Student: What is the target, and where does the antibody meet it?

Tutor: It is Spx, a transcriptional regulator from Lactococcus. The site spans the target's Tyr6 to Thr11, Asn59 to Glu64, and the area around Pro88 and Gln89. The structures, like the changes in binding, are computed and not measured.

Student: Here is the target sequence: MIHLYYRQRCTSTPRAIEWFKSYGIKVCIRSSGQISREELITALSSTEKGFTDLLKHPNHLNDEEMSKIRLLKTLTLNQALDFIKVNPQLLRSPIIIERNKVLIGYNPDQIRMFLPPEYRRSTLFRKEREEVLKRGD

And the starting Fv, with heavy chain (HC) and light chain (LC) each numbered sequentially: VH: EVQLVESGGGLVKPGGSLKLSCAASGFTVKNYWMSWVRQTPEKRLEWVAMIDSARGNTYYPDSVKGRFTISRDNAKNTLYLQMSSLRSEDTAMYYCARDDNEKGFAYWGQGTLVTVSA VL: DIQMTQSPASQSASLGESVTITCLASQTVYHDLAWYQQKPGKSPQLLIYAADNLADGVPSRFSGSGSGTKFSFKISSLQAEDFVSYYCQQDSDYTSTFGGGTKLEIK

The two are predicted to dock like this:
Amino acid sequence: MIHLYYRQRCTSTPRAIEWFKSYGIKVCIRSSGQISREELITALSSTEKGFTDLLKHPNHLNDEEMSKIRLLKTLTLNQALDFIKVNPQLLRSPIIIERNKVLIGYNPDQIRMFLPPEYRRSTLFRKEREEVLKRGD
Amino acid sequence: EVQLVESGGGLVKPGGSLKLSCAASGFTVKNYWMSWVRQTPEKRLEWVAMIDSARGNTYYPDSVKGRFTISRDNAKNTLYLQMSSLRSEDTAMYYCARDDNEKGFAYWGQGTLVTVSA
Amino acid sequence: DIQMTQSPASQSASLGESVTITCLASQTVYHDLAWYQQKPGKSPQLLIYAADNLADGVPSRFSGSGSGTKFSFKISSLQAEDFVSYYCQQDSDYTSTFGGGTKLEIK
Repeated sequence: MIHLYYRQRCTSTPRAIEWFKSYGIKVCIRSSGQISREELITALSSTEKGFTDLLKHPNHLNDEEMSKIRLLKTLTLNQALDFIKVNPQLLRSPIIIERNKVLIGYNPDQIRMFLPPEYRRSTLFRKEREEVLKRGD
Repeated sequence: EVQLVESGGGLVKPGGSLKLSCAASGFTVKNYWMSWVRQTPEKRLEWVAMIDSARGNTYYPDSVKGRFTISRDNAKNTLYLQMSSLRSEDTAMYYCARDDNEKGFAYWGQGTLVTVSA
Repeated sequence: DIQMTQSPASQSASLGESVTITCLASQTVYHDLAWYQQKPGKSPQLLIYAADNLADGVPSRFSGSGSGTKFSFKISSLQAEDFVSYYCQQDSDYTSTFGGGTKLEIK
């Protein structure tokens, strides 16, 4: 089951949801506050830059969130995970997880990691049909 | 401590204008989504204006679009609602509220009364 | 705009009973629904955010549930101070819409 964890007022979340809908892929949509500690560890393990890739960009932080990010940077890893669990508003959105597959944010190329093998052929067929339609008159 | 204090309400004739203020303390207005919400004499709650954090994009329902303008003054840490072409149906208690995103409208002011009457 | 249909508009109940209030959205609002209490002469107070999370300091007899288009708000073991007005709010689409409200009256 693919889980999508979102924050309110996220432009990437509707894009991701529409992409899954267009391929008929079922997704369990949950608020960021419902993410588990184990899922946070999985997401963090998938990043190249650790918390920088997992947490909101500084330009999107309110006063409270800025203070919390500063505190978080002084914590050990286990303390930081516990802190994020009770402060899920700090996370980027969406965070999309299926087992060990993780995507943070919306990327039209990377989201294809969630295609089952049987949909790979229909994606190619759709591209060919789109090219035919562009030429259609 | 987070506080919001509205002012500027009063009696105004139809077609008139009025500017409401919301003085904020305990937080930086620019860093939060902020809204104006009114409550009619029939006790309906209606959102009437919203300004986003940082960029300052504004949003309005059709009922007030073109007549109401939300703005802020970062130096004074104050939110405003400029109302023009006022109608009797704009009579309401006007609240400002801080939008904490997924945590809802957690902080509201006490309201300021606007009465539009001939 | 997303329309919010809140029911009932008023309801009578006795102390110690439970009541359920519902809100229906004209389109999905996912989990972006809040519940507010309003006492006479006061501004609204947040009770529930993100459909089912209690705001700080709110007694556990208040609860919320639902997602998508259907939402419920329940007060268990009604206290005297609970006989006031309640509103739902969606905040999903860069607009905000409140339900019509429910006035809870003591029987």

The first round swaps HC Asn101 to Asp, HC Lys103 to Val and LC His31 to Asn. What happens?

Tutor: Predicted affinity falls sharply. In the parent sequence, the best design so far, HC Asn101 grazes the target's Gln8 and Arg9, HC Lys103 lies near the like-charged target Lys68, and LC His31 makes a backbone hydrogen bond with target Tyr6. The variant has no reliable placement, and the swaps' effects cannot be separated.

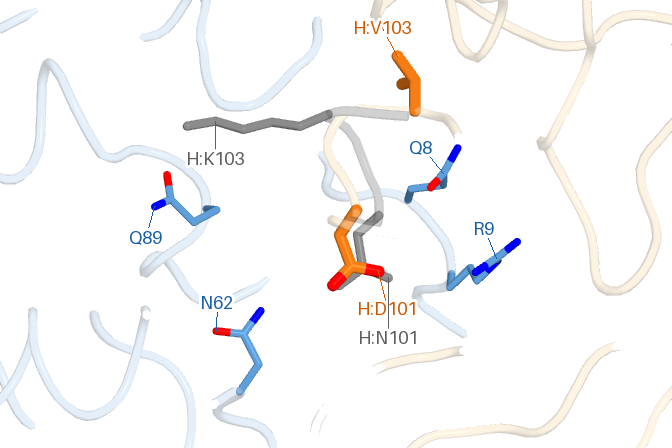
HC Asn101 to Asp and HC Lys103 to Val are overlaid on the parent's pose near target Gln8, Arg9, Asn62 and Gln89, with old side chains gray, new ones orange and target residues blue. Here and below, any dashes link polar atoms that lie close in one sampled model; only those that persist from model to model count as bonds in the text.

Student: What about HC Tyr32 to Asp, HC Lys103 to Arg and LC Asp91 to Asn?

Tutor: That scores far below the parent, with no dependable pose. HC Tyr32 normally rests against target Asn62 and Asp63, so an acid there may be repelled. LC Asn91 cannot keep the aspartate's salt bridge to target Arg9, while HC Arg103 keeps a positive charge. No single swap can be blamed.

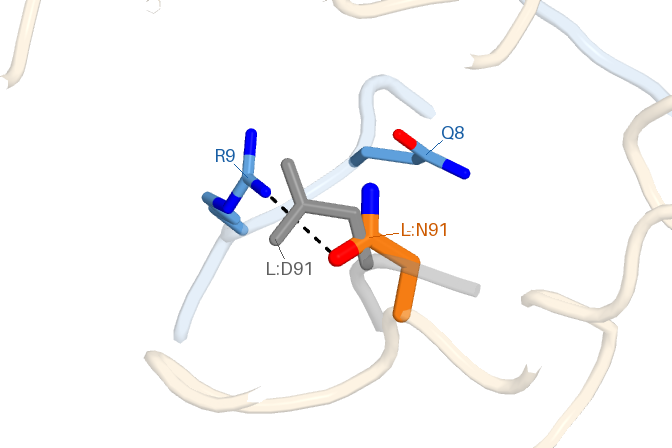
LC Asp91 to Asn, with target Gln8 and Arg9.

Student: And HC Glu102 to Trp alone, in CDR-H3?

Tutor: It is predicted to weaken binding greatly. The glutamate makes a backbone hydrogen bond with target Gln8 and touches Gln89. The bulky indole may not fit this arrangement, but the pose is too uncertain to tell.

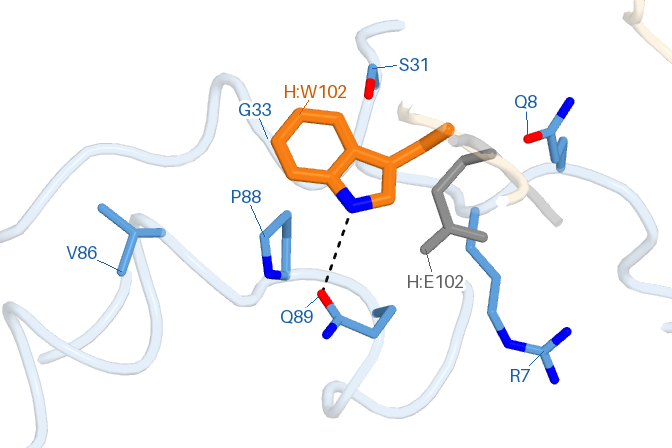
HC Glu102 to Trp, amid target Gln8, Pro88, Gln89 and their neighbours.

Student: How do HC Tyr32 to Asn, HC Asp99 to Ser and LC Asp91 to Thr fare?

Tutor: They give a much poorer predicted binder, which cannot be placed reliably. Both aspartates form salt bridges with target Arg9 in the parent. Removing them along with the ring beside target Asn62 and Asp63 may take away too much support.

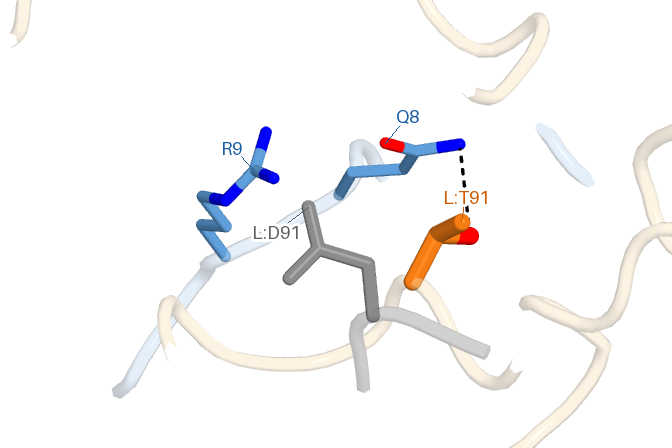
LC Asp91 to Thr, beside target Gln8 and Arg9.

Student: What does LC Asp91 to Ser do by itself?

Tutor: Predicted affinity increases, and the swap joins the parent sequence. This CDR-L3 residue keeps its backbone hydrogen bond with target Gln8, but loses its packing there and its salt bridge to Arg9. Lost contacts don't explain a gain. Perhaps a small neutral side chain is cheaper to bury, with HC Asp99 available to balance the arginine.

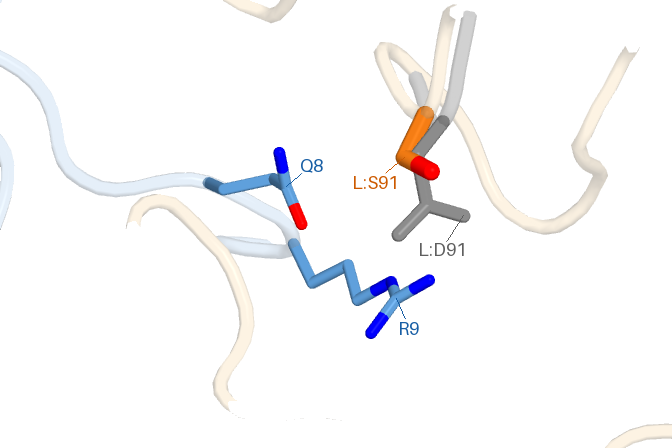
LC Asp91 to Ser, with target Gln8 and Arg9.

Student: And HC Glu102 to Trp on this parent?

Tutor: It scores below the parent. The glutamate here only brushes target Arg7, Gln8 and Gln89, whereas tryptophan lies against Gly33 and Pro88, and the antibody shifts. HC Lys30 gains a salt bridge to target Asp63, and HC Asn31 gains contacts with target Asn62 and Glu64. But HC Thr28 and Asn31 lose hydrogen bonds to Asp63, and HC Tyr32 leaves Asn62. The rearrangement seems to cost more than it returns.

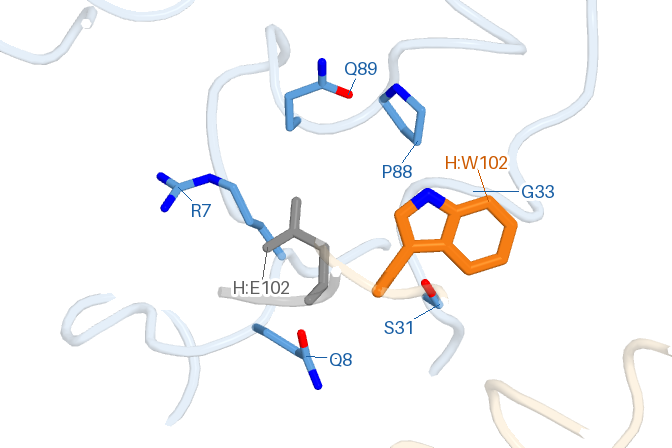
HC Glu102 to Trp, near target Gln8, Gly33, Pro88 and Gln89.

Student: What about HC Asn31 to Tyr, in CDR-H1?

Tutor: Predicted affinity is much lower, and no clear pose emerges. The asparagine touches target Asn62 and hydrogen-bonds to Asp63. A long aromatic side chain probably cannot reproduce that close polar fit.

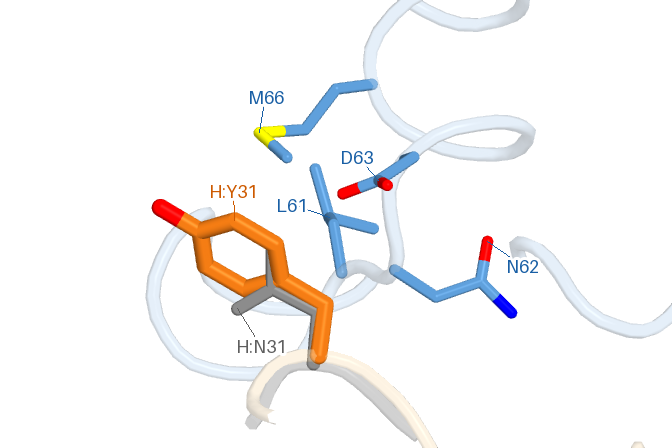
HC Asn31 to Tyr, overlaid on the parent's pose by target Leu61, Asn62, Asp63 and Met66.

Student: How about HC Tyr32 to Gln, LC Tyr30 to His and LC Asp93 to Glu?

Tutor: Together they score far below the parent. HC Tyr32 contacts target Asn62 to Glu64, LC Tyr30 covers target Tyr6 and Ile29, and LC Asp93 only skims target Arg9. Replacing both tyrosines plausibly sacrifices packing, though the variant's placement is too doubtful to confirm it.

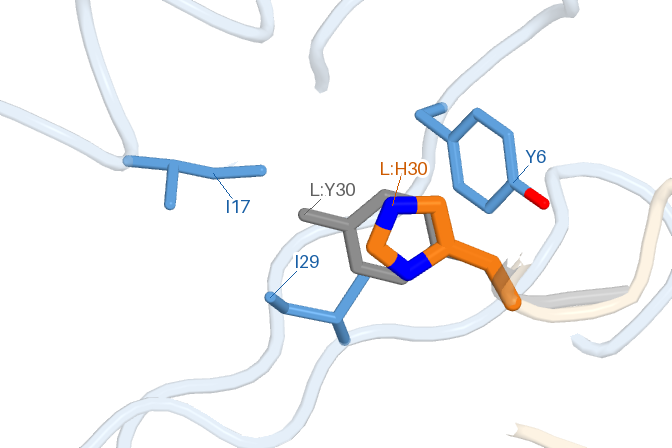
LC Tyr30 to His, overlaid on the parent's pose by target Tyr6, Ile17 and Ile29.

Student: What comes of HC Ser53 to Leu, HC Ala54 to Gln and LC Tyr94 to Phe?

Tutor: They make a better predicted binder, and all three carry forward. In CDR-H2, leucine meets target His60 and Asn62, where serine had no steady contact. HC Gln54, like the alanine, hardly reaches target Asn59. LC Phe94 extends the tyrosine's contact with target Arg9 to Cys10 and Thr11. Added nonpolar packing may outweigh a lost backbone hydrogen bond between HC Thr28 and target Asp63, but the credit belongs to the group.

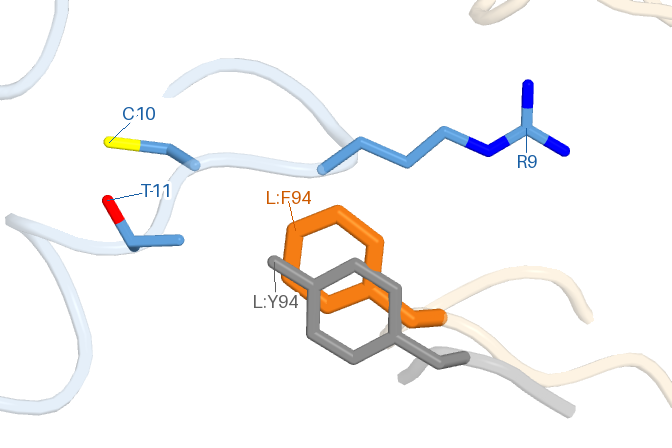
LC Tyr94 to Phe, with target Arg9, Cys10 and Thr11.

Student: And HC Tyr32 to His, HC Glu102 to His and LC Phe94 to Tyr?

Tutor: Predicted affinity decreases steeply. HC His32 still touches target Asn62 and Asp63. HC His102 trades the glutamate's packing against target Gln8 for Gln89, still hydrogen-bonding with Gln8. LC Tyr94 gains a hydrogen bond to the target's Arg9 backbone but loses Cys10. These modest differences don't account for such a drop.

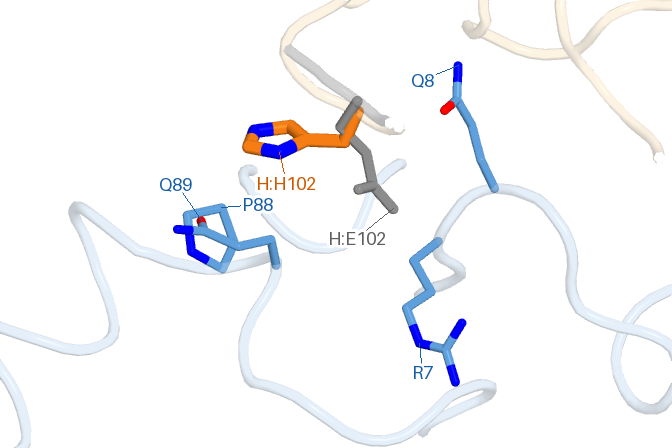
HC Glu102 to His, with target Arg7, Gln8, Pro88 and Gln89.

Student: What does HC Asp99 to Arg do?

Tutor: It is predicted to weaken binding severely, leaving no trustworthy pose. This CDR-H3 aspartate pairs with target Arg9, so reversing its charge likely turns attraction into repulsion.

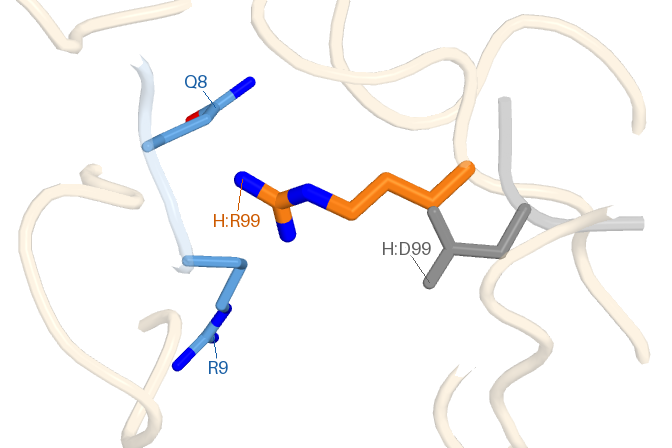
HC Asp99 to Arg, beside target Gln8 and Arg9.

Student: And HC Asn31 to Gln?

Tutor: Predicted affinity is lower. Glutamine keeps the hydrogen bond to target Asp63, adds one to its backbone and reaches Asn62, while LC Tyr30 gains target Ile17. However, HC Tyr32 loses Asp63, and HC Leu53 loses His60 and Asn62. The extra methylene seems to hold its neighbours off the target.

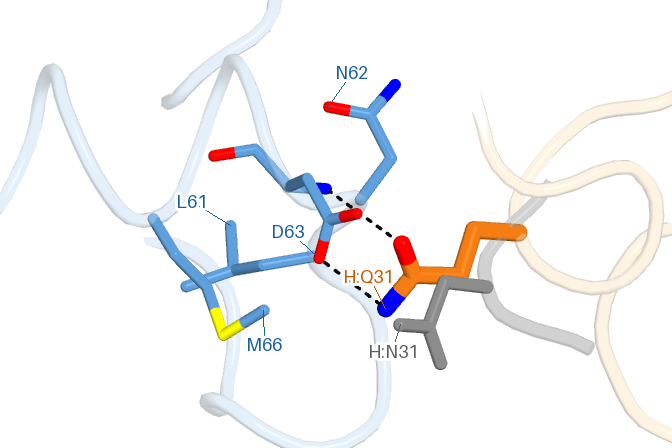
HC Asn31 to Gln, with target Leu61, Asn62, Asp63 and Met66.

Student: How does HC Glu102 to Lys compare?

Tutor: It scores far below the parent. The glutamate lies against target Gln8 and hydrogen-bonds to its backbone, though close to the like-charged Glu65. Lysine escapes that pairing but keeps only a backbone hydrogen bond with Gln8, and HC Arg98 loses its salt bridge to target Glu64. Those losses may hurt, with no new packing to offset them.

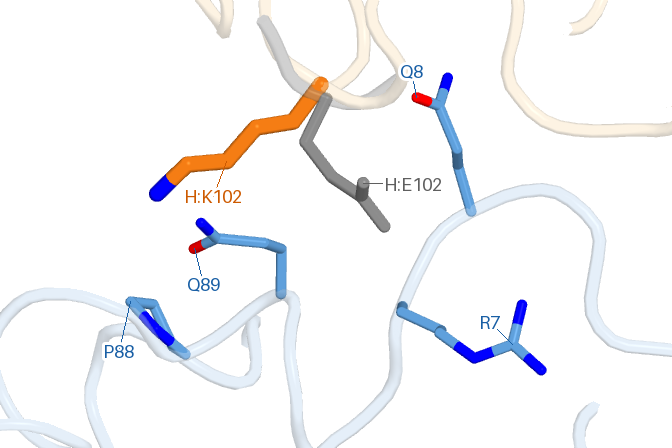
HC Glu102 to Lys, near target Arg7, Gln8, Pro88 and Gln89.

Student: And HC Glu102 to Trp on the current parent?

Tutor: Here it is predicted to strengthen binding, and it is kept. Tryptophan also gives up the Gln8 contacts and HC Arg98's salt bridge, but it removes the acid near target Glu65 and settles against Pro88 and Gln89. Aromatic rings pair well with proline. Since this swap fares badly on earlier parents, the intervening swaps presumably let the ring fit.

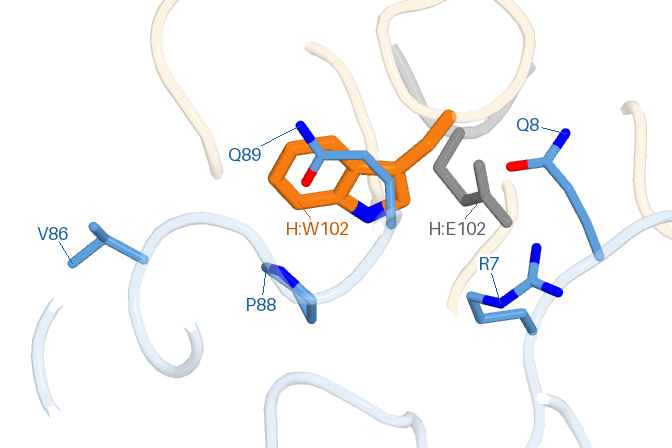
HC Glu102 to Trp, with target Gln8, Val86, Pro88 and Gln89.

Student: What about HC Asn31 to Ile?

Tutor: That is a far poorer predicted binder, with an unresolved pose. Isoleucine's side chain cannot hydrogen-bond to target Asp63, and probably leaves that carboxylate facing hydrocarbon.

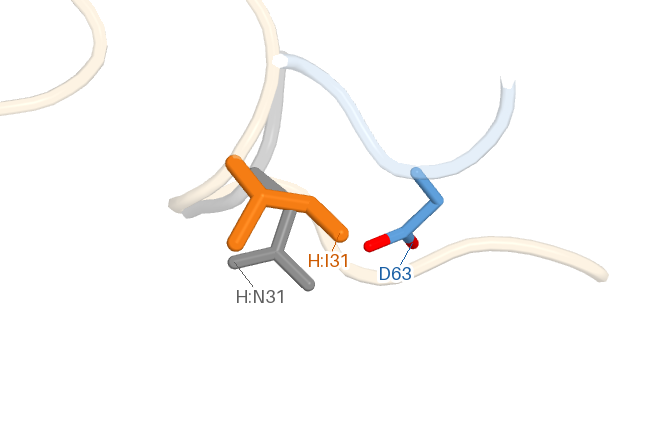
HC Asn31 to Ile, overlaid on the parent's pose beside target Asp63.

Student: Which design comes out best?

Tutor: The one with HC Leu53, Gln54 and Trp102 and LC Ser91 and Phe94. It scores far above the start, with a confidently predicted interface.

Its sequence is: VH: EVQLVESGGGLVKPGGSLKLSCAASGFTVKNYWMSWVRQTPEKRLEWVAMIDLQRGNTYYPDSVKGRFTISRDNAKNTLYLQMSSLRSEDTAMYYCARDDNWKGFAYWGQGTLVTVSA VL: DIQMTQSPASQSASLGESVTITCLASQTVYHDLAWYQQKPGKSPQLLIYAADNLADGVPSRFSGSGSGTKFSFKISSLQAEDFVSYYCQQSSDFTSTFGGGTKLEIK

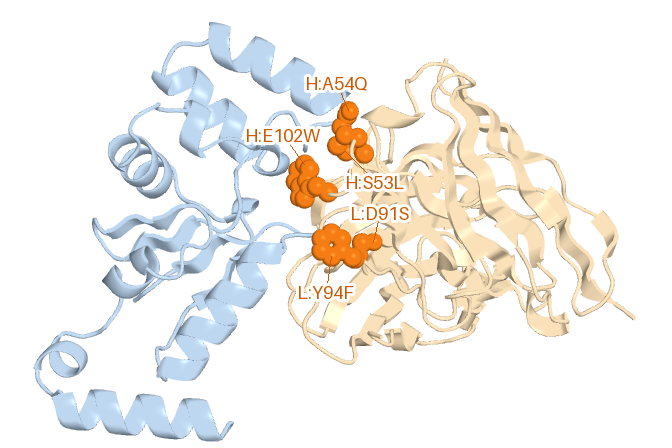
The final complex, with the target pale blue, the binder pale orange and the changed side chains as orange spheres.

Student: So what does this target want from a binder?

Tutor: Around target Gln8 and Arg9, the predictions favor an acid at HC 99 and a small neutral serine at LC 91, with HC Trp33 against the arginine. At target Asp63 they favor a short hydrogen-bonding amide, HC Asn31. HC Tyr32 beside it and LC Tyr30 over target Tyr6 and Ile29 look worth keeping, though they change only in combinations.

Nonpolar HC Leu53 by target His60 and Asn62, and LC Phe94 by target Arg9 and Thr11, are favored as a group with HC Gln54. HC Trp102 suits target Pro88 and Gln89, but only with that group in place. The predictions argue against arginine at HC 99, lysine at HC 102, and longer or hydrophobic side chains at HC 31.